# Reshaping a helical minibinder for a Cytophagales cadherin domain-containing protein

The surface covered by the binder was a patch of β-strands and neighbouring loops on a cadherin domain-containing protein from a Cytophagales bacterium. Two helices of the 68-residue minibinder lay against it.

Target: MIGFNTTILEDTPNGTVIGTVTANDLDNDPLTFAIVAGDSETTFRIDATSGEVTVANTDLLDAATTPQYVLTVEVTDGEFTAETTVVIEVDAVTGISDELLETLVAYPNPTEGMLRIRADFLVDHPEAELTVFNARGLEVPVTINRSSADQFELQLRDLVSGVYYVRVQVDGAHRNMMITKY

Starting binder: SREEARRIGELLMEFVEENDLEFEQQREVGEALEDEVEGGEEELREVLEEYSEEDAEEFYEELREILQ

Predicted complex (target, then binder):
């Protein structure tokens, strides 16, 4: 009898199969699977015949409240029973939305040498990192200062004229912005 | 010259915006533009035509006027 360990996001939809508990009976008797411990609110279900474990209540998945489930699964053929463990880690949905990333603006563009990159959401993200790449995809050194809580200033004067890309990385997500320098 | 670089940059940004290019498409166009400006092969027109033949022709003619 083989359980499993997995990691799911707190927004995993109802009905999603997250793994399968497997067992064999030498006499080919029908096997019945059940979750017998670790899930008092029926967050998950197990198919009694296949052993497939699914999400039953997505609304109960909350990484801050219950970051881990340790389920006890019992299999029986009516005469004998066996148990195994299923460990389910619940991770928060990470990264800021694409909609927020699209609020980033870069100006002036084209730029003579000074570039500002600004968005309101940056005030909540002091960890935000910027990297500049040339048209060939190589990182180039650029002086970058956070000029205010919602804004970066980049000094591009020493770069040759051309096409550059600024990567803004925040909370596990990123956006690339095309800039032309003259 | 510096004014030429500014005009080329404006032309590129207009093309990207008018054709709603995704990042990978922007990289392709930007690389082809730099190759053409540095005296490389004339592949830029063909790259632009994948997105719009009208905008590609307009871009290329303006680019040649700038680089005279």
């Amino acid at each position: 009898m083989i359980g499993f360990n997995t990691t799911i996001l707190e927004d995993t939809p109802n009905g999603t199969v997250i793994g399968t508990v497997t067992a064999n009976d030498l006499d080919n008797d029908p096997l019945t699977f059940a979750i017998v411990a670790g899930d008092s609110e029926t967050t998950f279900r197990i198919d009694a015949t296949s052993g497939e474990v699914t999400v039953a209540n997505t609304d109960l998945l909350d990484a801050a409240t219950t970051p881990q489930y340790v389920l006890t699964v019992e299999v029986t053929d009516g005469e004998f029973t066996a148990e195994t463990t299923v460990v389910i880690e619940v991770d928060a949905v990470t990264g800021i939305s694409d909609e927020l990333l699209e609020t980033l603006v870069a100006y002036p563009n084209p730029t003579e040498g000074m570039l500002r990159i600004r968005a309101d959401f940056l005030v909540d993200h002091p960890e935000a990192e910027l990297t500049v790449f040339n048209a060939r995809g190589l990182e180039v050194p650029v002086t970058i200062n956070r000029s205010s809580a919602d804004q970066f200033e980049l000094q591009l004067r020493d770069l040759v004229s051309g096409v550059y890309y600024v990567r803004v990385q925040v909370d596990g997500a990123h956006r690339n912005m095309m800039i032309t320098k003259y | 010259s510096r004014e030429e670089a500014r005009r080329i940059g404006e032309l590129l940004m207009e093309f990207v915006e008018e054709n709603d290019l995704e990042f990978e498409q922007q990289r392709e166009v930007g690389e082809a533009l730099e190759d053409e400006v540095e005296g490389g092969e004339e592949e830029l027109r063909e790259v632009l035509e994948e997105y719009s033949e009208e905008d590609a022709e307009e871009f290329y003619e303006e680019l040649r006027e700038i680089l005279q």

All structures and outcomes here were computed, and none was checked by experiment.

The binder's first helix met the target's Asn109, Pro110, Glu112, Met178, Thr180 and Tyr182, while its second met Ala135, Arg136, Val163, Tyr165, Asn176 and Met178. Throughout, residues numbered above 100 belong to the target and the rest to the binder. Each trial mutated the running best, and only mutations from an improved variant were carried forward.

## Trial 1: Leu5, Glu6, Ala16, Val31

The predicted effect of leucine in place of Ala5, glutamate in place of Arg6, alanine in place of Val16 and valine in place of Glu31 was strongly unfavorable for binding. Ala5 and Arg6 had rested against Tyr182, Val16 had grazed Met178, and Glu31 had formed a salt bridge with Arg136. The variant had no reliable pose, leaving the cause unresolved.

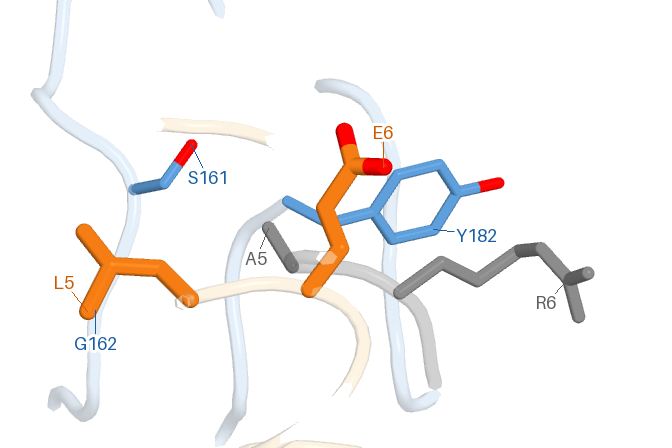
Glu6 and Leu5 near the target's Ser161, Gly162 and Tyr182, with old side chains gray, new ones orange and target residues blue. The close-ups each come from a single predicted structure, whose polar contacts are dashed; the text counts only contacts that most of the models share.

## Trial 2: Glu2, Phe9, Phe12, Phe27

With glutamate in place of Arg2 and phenylalanine in place of Gly9, Leu12 and Arg27, predicted affinity came out far behind the running best. No dependable pose emerged. Arg2 had paired with Glu112, which glutamate would probably repel. The three new rings may also have crowded the interface, where Gly9 had skimmed Pro110 and Thr180, Leu12 had met Met178, and Arg27 had met Tyr165.

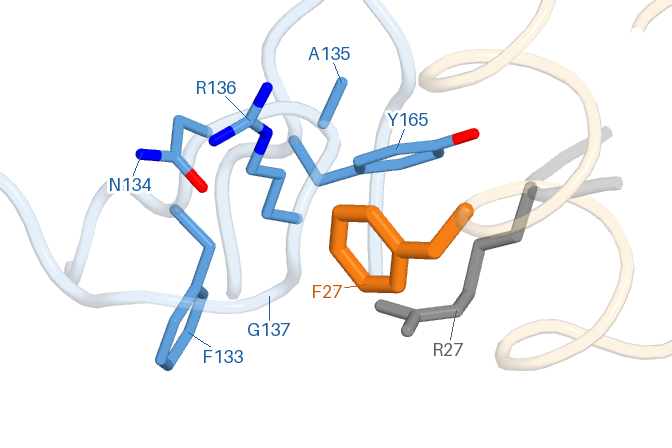
Phenylalanine in place of Arg27, near the target's Arg136 and Tyr165.

## Trial 3: Val5, Ile27

With valine in place of Ala5 and isoleucine in place of Arg27, interaction with the target was predicted to be disfavored. The old residues had touched Tyr182 and Tyr165 respectively, but the new ones could not be placed with confidence. Both are β-branched, a shape that helices accommodate less readily, which may have contributed.

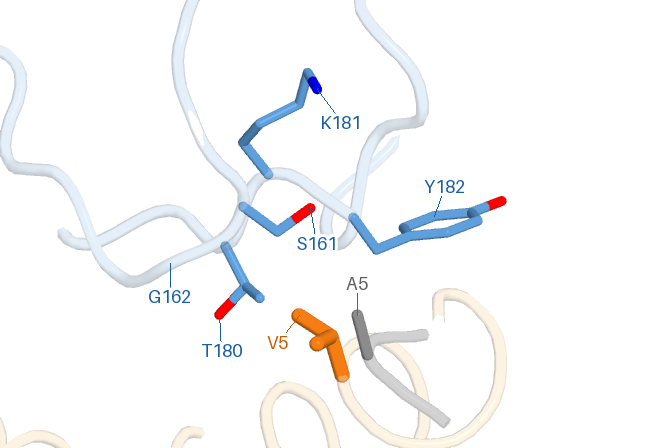
Valine in place of Ala5, near the target's Ser161 and Tyr182.

## Trial 4: Phe33, Asn39

The modelled effect of phenylalanine in place of Leu33 and asparagine in place of Gly39 was favorable for binding. Leu33 had made no lasting contact, whereas the larger ring reached Val163, plausibly covering hydrophobic surface. Position 39 stayed clear of the target, and Val16 settled against Met178. Both mutations were kept, though neither was tested alone.

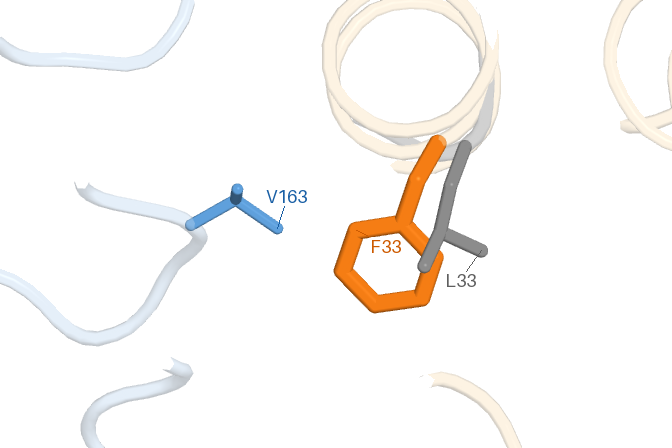
Phenylalanine in place of Leu33, beside the target's Val163.

## Trial 5: Leu8, Gly41

With leucine in place of Ile8 and glycine in place of Glu41, computed affinity came out about even with the running best. Neither position, in the first helix and a loop respectively, engaged the target before or after. Glu34 gained packing against Val163, but the running best stood.

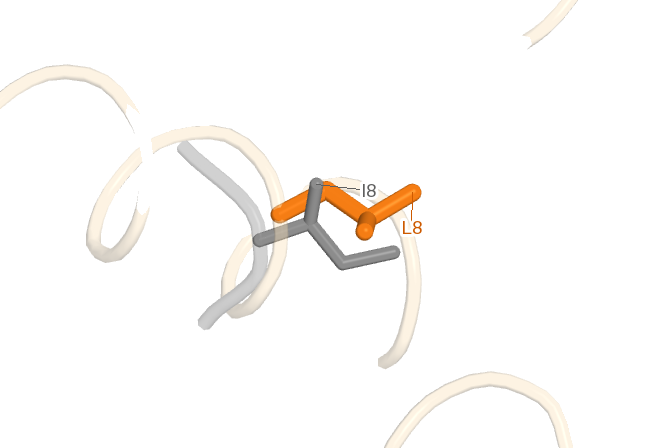
Leucine in place of Ile8, with no target residue near enough to draw.

## Trial 6: His6, Phe31

With histidine in place of Arg6 and phenylalanine in place of Glu31, the interaction was expected to be disfavored. His6 kept Tyr182 and added Pro110, while Phe31 lay against Arg136 without the former salt bridge. The new packing may not have made up for the lost charges, but the contacts did not settle this.

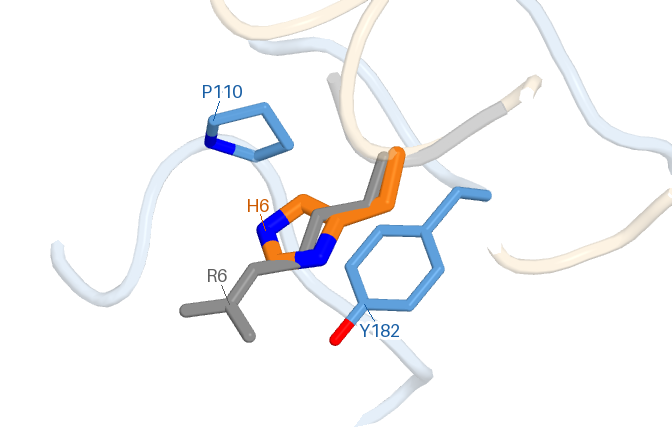
Histidine in place of Arg6, beside the target's Pro110 and Tyr182.

## Trial 7: Trp26, Lys34

The predicted effect of tryptophan in place of Gln26 and lysine in place of Glu34 was very unfavorable for binding. Gln26 had packed against Met178 and made a backbone hydrogen bond to Tyr165. Glu34 had touched Ala135 and hydrogen-bonded to the backbone of Val163. No trustworthy pose remained, perhaps because of the added bulk or because lysine cannot accept a hydrogen bond as glutamate does.

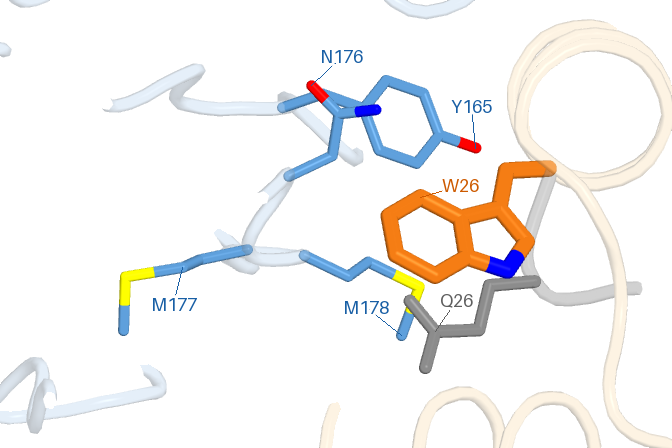
Tryptophan in place of Gln26, near the target's Tyr165, Asn176 and Met178.

## Trial 8: Tyr23, Ile31

With tyrosine in place of Phe23 and isoleucine in place of Glu31, predicted affinity came out ahead of the running best. Tyr23 preserved the ring's contacts with Tyr165 and Asn176. Ile31 gave up the salt bridge and only brushed Ala135 and Arg136, while Glu34 gained contact with Gly162. These contacts did not readily explain the gain, but they showed that this salt bridge was dispensable. Both mutations were kept.

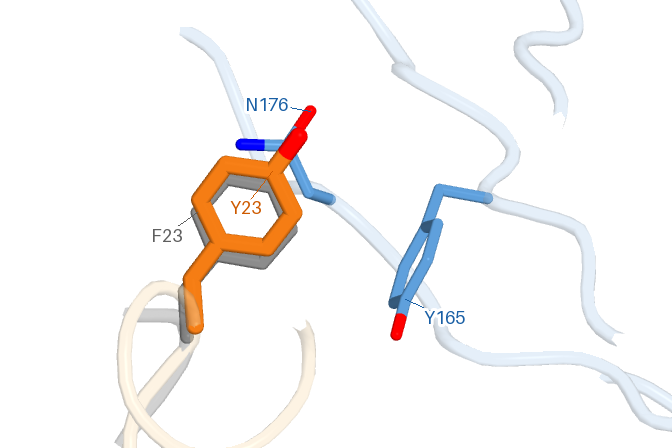
Tyrosine in place of Phe23, beside the target's Tyr165 and Asn176.

## Trial 9: Asn2, Trp5

With asparagine in place of Arg2 and tryptophan in place of Ala5, the modelled interaction was heavily disfavored. Trp5 turned a glancing contact with Tyr182 into packing against it and Ser161, and Ile31 closed on Ala135. Short, neutral Asn2, however, lost the Glu112 salt bridge and hardly reached Tyr182, which may have outweighed those gains.

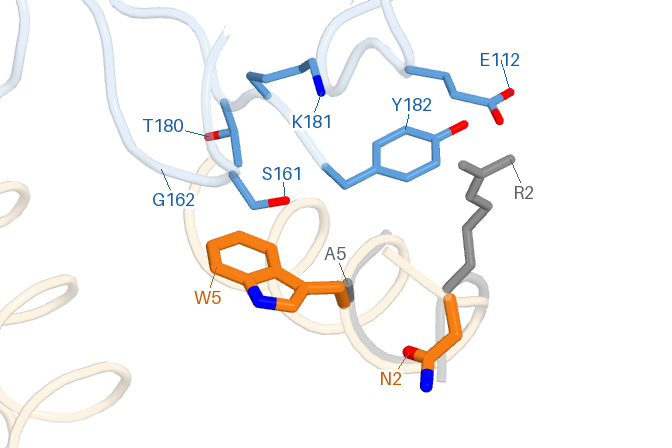
Trp5 and Asn2 near the target's Glu112, Ser161 and Tyr182.

## Trial 10: Phe10, Asn26, Leu27, Leu31

The computed effect of phenylalanine in place of Glu10, asparagine in place of Gln26 and leucine in place of Arg27 and Ile31 was strongly unfavorable for binding. Glu10 had rested on Pro110, and Ile31 had grazed Ala135 and Arg136. Changing both Gln26 and Arg27 may have disturbed the fit around Tyr165, although no credible pose was available to show it.

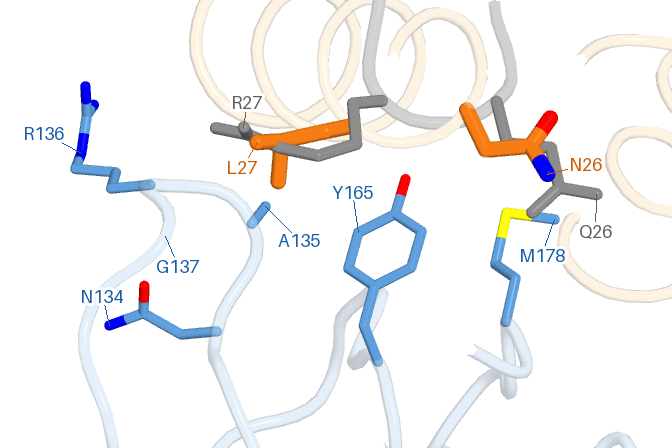
Leu27 and Asn26 near the target's Arg136, Tyr165 and Met178.

## Trial 11: Glu6, Phe9, Phe27, Asp31

With glutamate in place of Arg6, phenylalanine in place of Gly9 and Arg27, and aspartate in place of Ile31, expected affinity fell far behind the running best. The pose was again uncertain. Aspartate might have paired with Arg136, but it arrived with three mutations from earlier setbacks, at positions facing Tyr182, Pro110 and Tyr165.

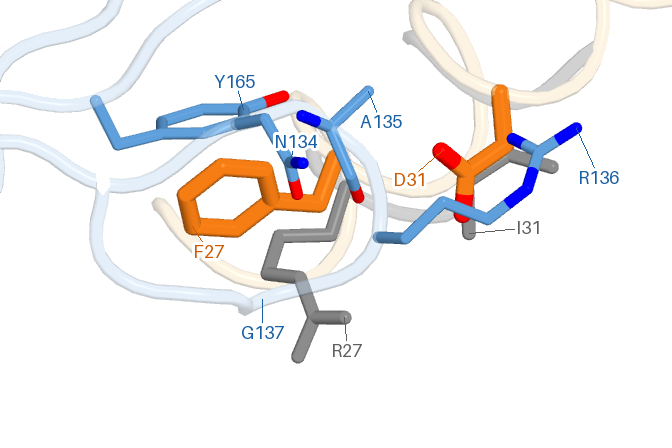
Phe27 and Asp31, laid onto the earlier design's pose, near the target's Arg136 and Tyr165.

## Trial 12: Tyr6, Met10, Val31, Gly35

With tyrosine in place of Arg6, methionine in place of Glu10, valine in place of Ile31 and glycine in place of Asp35, the interaction was predicted to be strongly disfavored. Tyr6 added Pro110 to its Tyr182 contact, Met10 kept Pro110, and Val31 met Ala135. Gly35, however, lost the remaining salt bridge to Arg136 and may have loosened the helix. Elsewhere, Met13 left Thr180 and Glu34 left Ala135, while Ala5 met Tyr182 and Arg27 hydrogen-bonded to the backbone of Arg136.

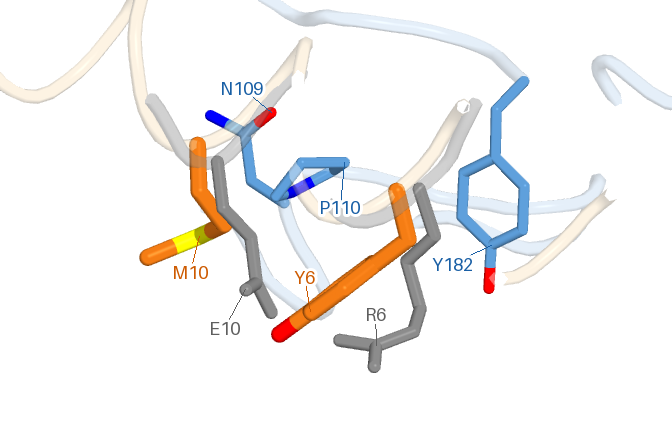
Tyr6 and Met10 near the target's Asn109, Pro110 and Tyr182.

## Trial 13: Glu27, His31

The modelled effect of glutamate in place of Arg27 and histidine in place of Ile31 was very unfavorable for binding. Arg27 had lain against Tyr165, and Ile31 had lightly touched Ala135 and Arg136. A negative charge might seem suited to the vicinity of Arg136, yet no convincing pose formed, and the reason remained unclear.

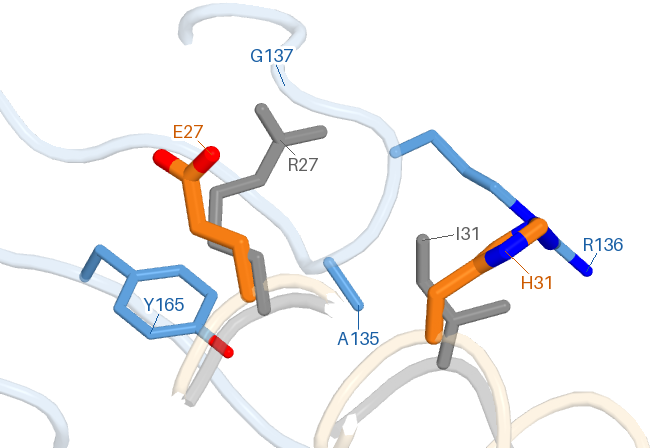
Glu27 and His31 near the target's Ala135, Arg136 and Tyr165.

## Trial 14: Lys2, Val26

With lysine in place of Arg2 and valine in place of Gln26, predicted affinity came out far behind the running best. No pose could be trusted. Lysine kept the charge but lacked arginine's flat guanidinium group, which may have suited Glu112 and Tyr182. Alternatively, valine may have fitted poorly beside Tyr165 and Met178.

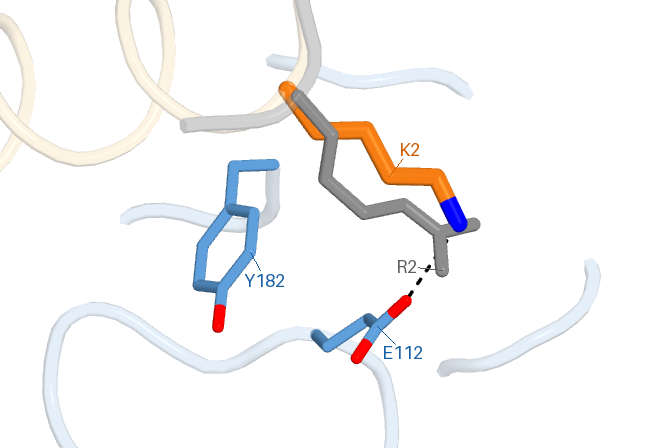
Lysine in place of Arg2, near the target's Glu112 and Tyr182.

## Trial 15: Leu13, Phe23, Gln27, Lys41

With leucine in place of Met13, phenylalanine in place of Tyr23, glutamine in place of Arg27 and lysine in place of Glu41, the interaction was predicted to be favored. Leu13 retained Asn109, Met178 and Thr180 and added Pro110. Gln27 still packed against Tyr165 and gained a backbone hydrogen bond to it. Phe23 kept Tyr165 and Asn176, and Lys41 remained off the interface. Arg6 also reached Pro110, and Ile31 settled against Arg136. The fit seemed closer along both helices, though no single mutation could be credited. All four were kept.

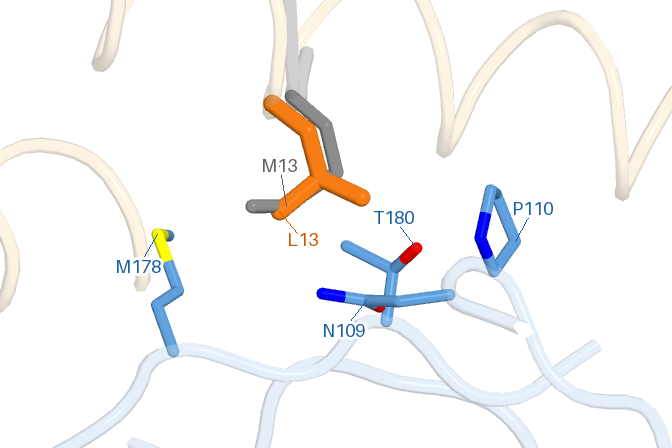
Leucine in place of Met13, among the target's Asn109, Pro110, Met178 and Thr180.

## What the target wants from a binder

The best design came from trial 15. It had a confidently modelled interface and was predicted to bind far better than the start, carrying Leu13, Gln27, Ile31, Phe33, Asn39 and Lys41.

Final binder: SREEARRIGELLLEFVEENDLEFEQQQEVGIAFEDEVENGKEELREVLEEYSEEDAEEFYEELREILQ

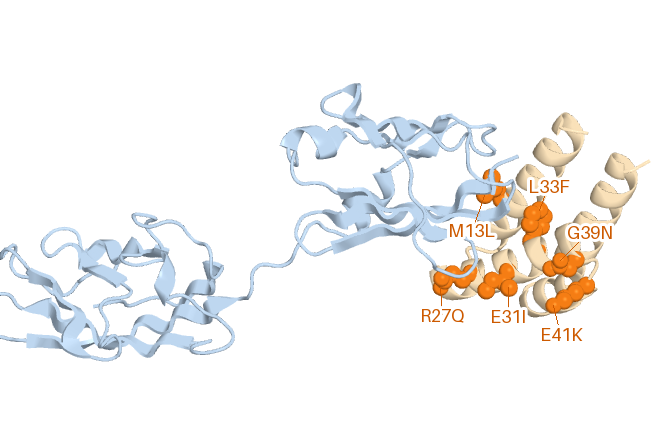
The final complex, with the target pale blue, the binder pale orange and side chains that differ from the start as orange spheres.

The predictions favored a hydrophobic center, with the binder's Leu12, Leu13 and Val16 against the target's Met178, an aromatic ring at position 23 against Tyr165 and Asn176, and Phe33 over Val163. Around it they favored Arg2 paired with Glu112, Arg6 against Pro110 and Tyr182, glutamines at 26 and 27 beside Tyr165, Glu34 bonded to the backbone of Val163, and Asp35 paired with Arg136. At position 31, isoleucine was the only replacement found in an improved design.

The predictions argued against enlarging Ala5 or Gly9, replacing Arg2, Arg6 or Gln26, and putting a hydrophobic or acidic side chain at position 27. Because mutations always came in groups, these preferences describe combinations more firmly than individual residues.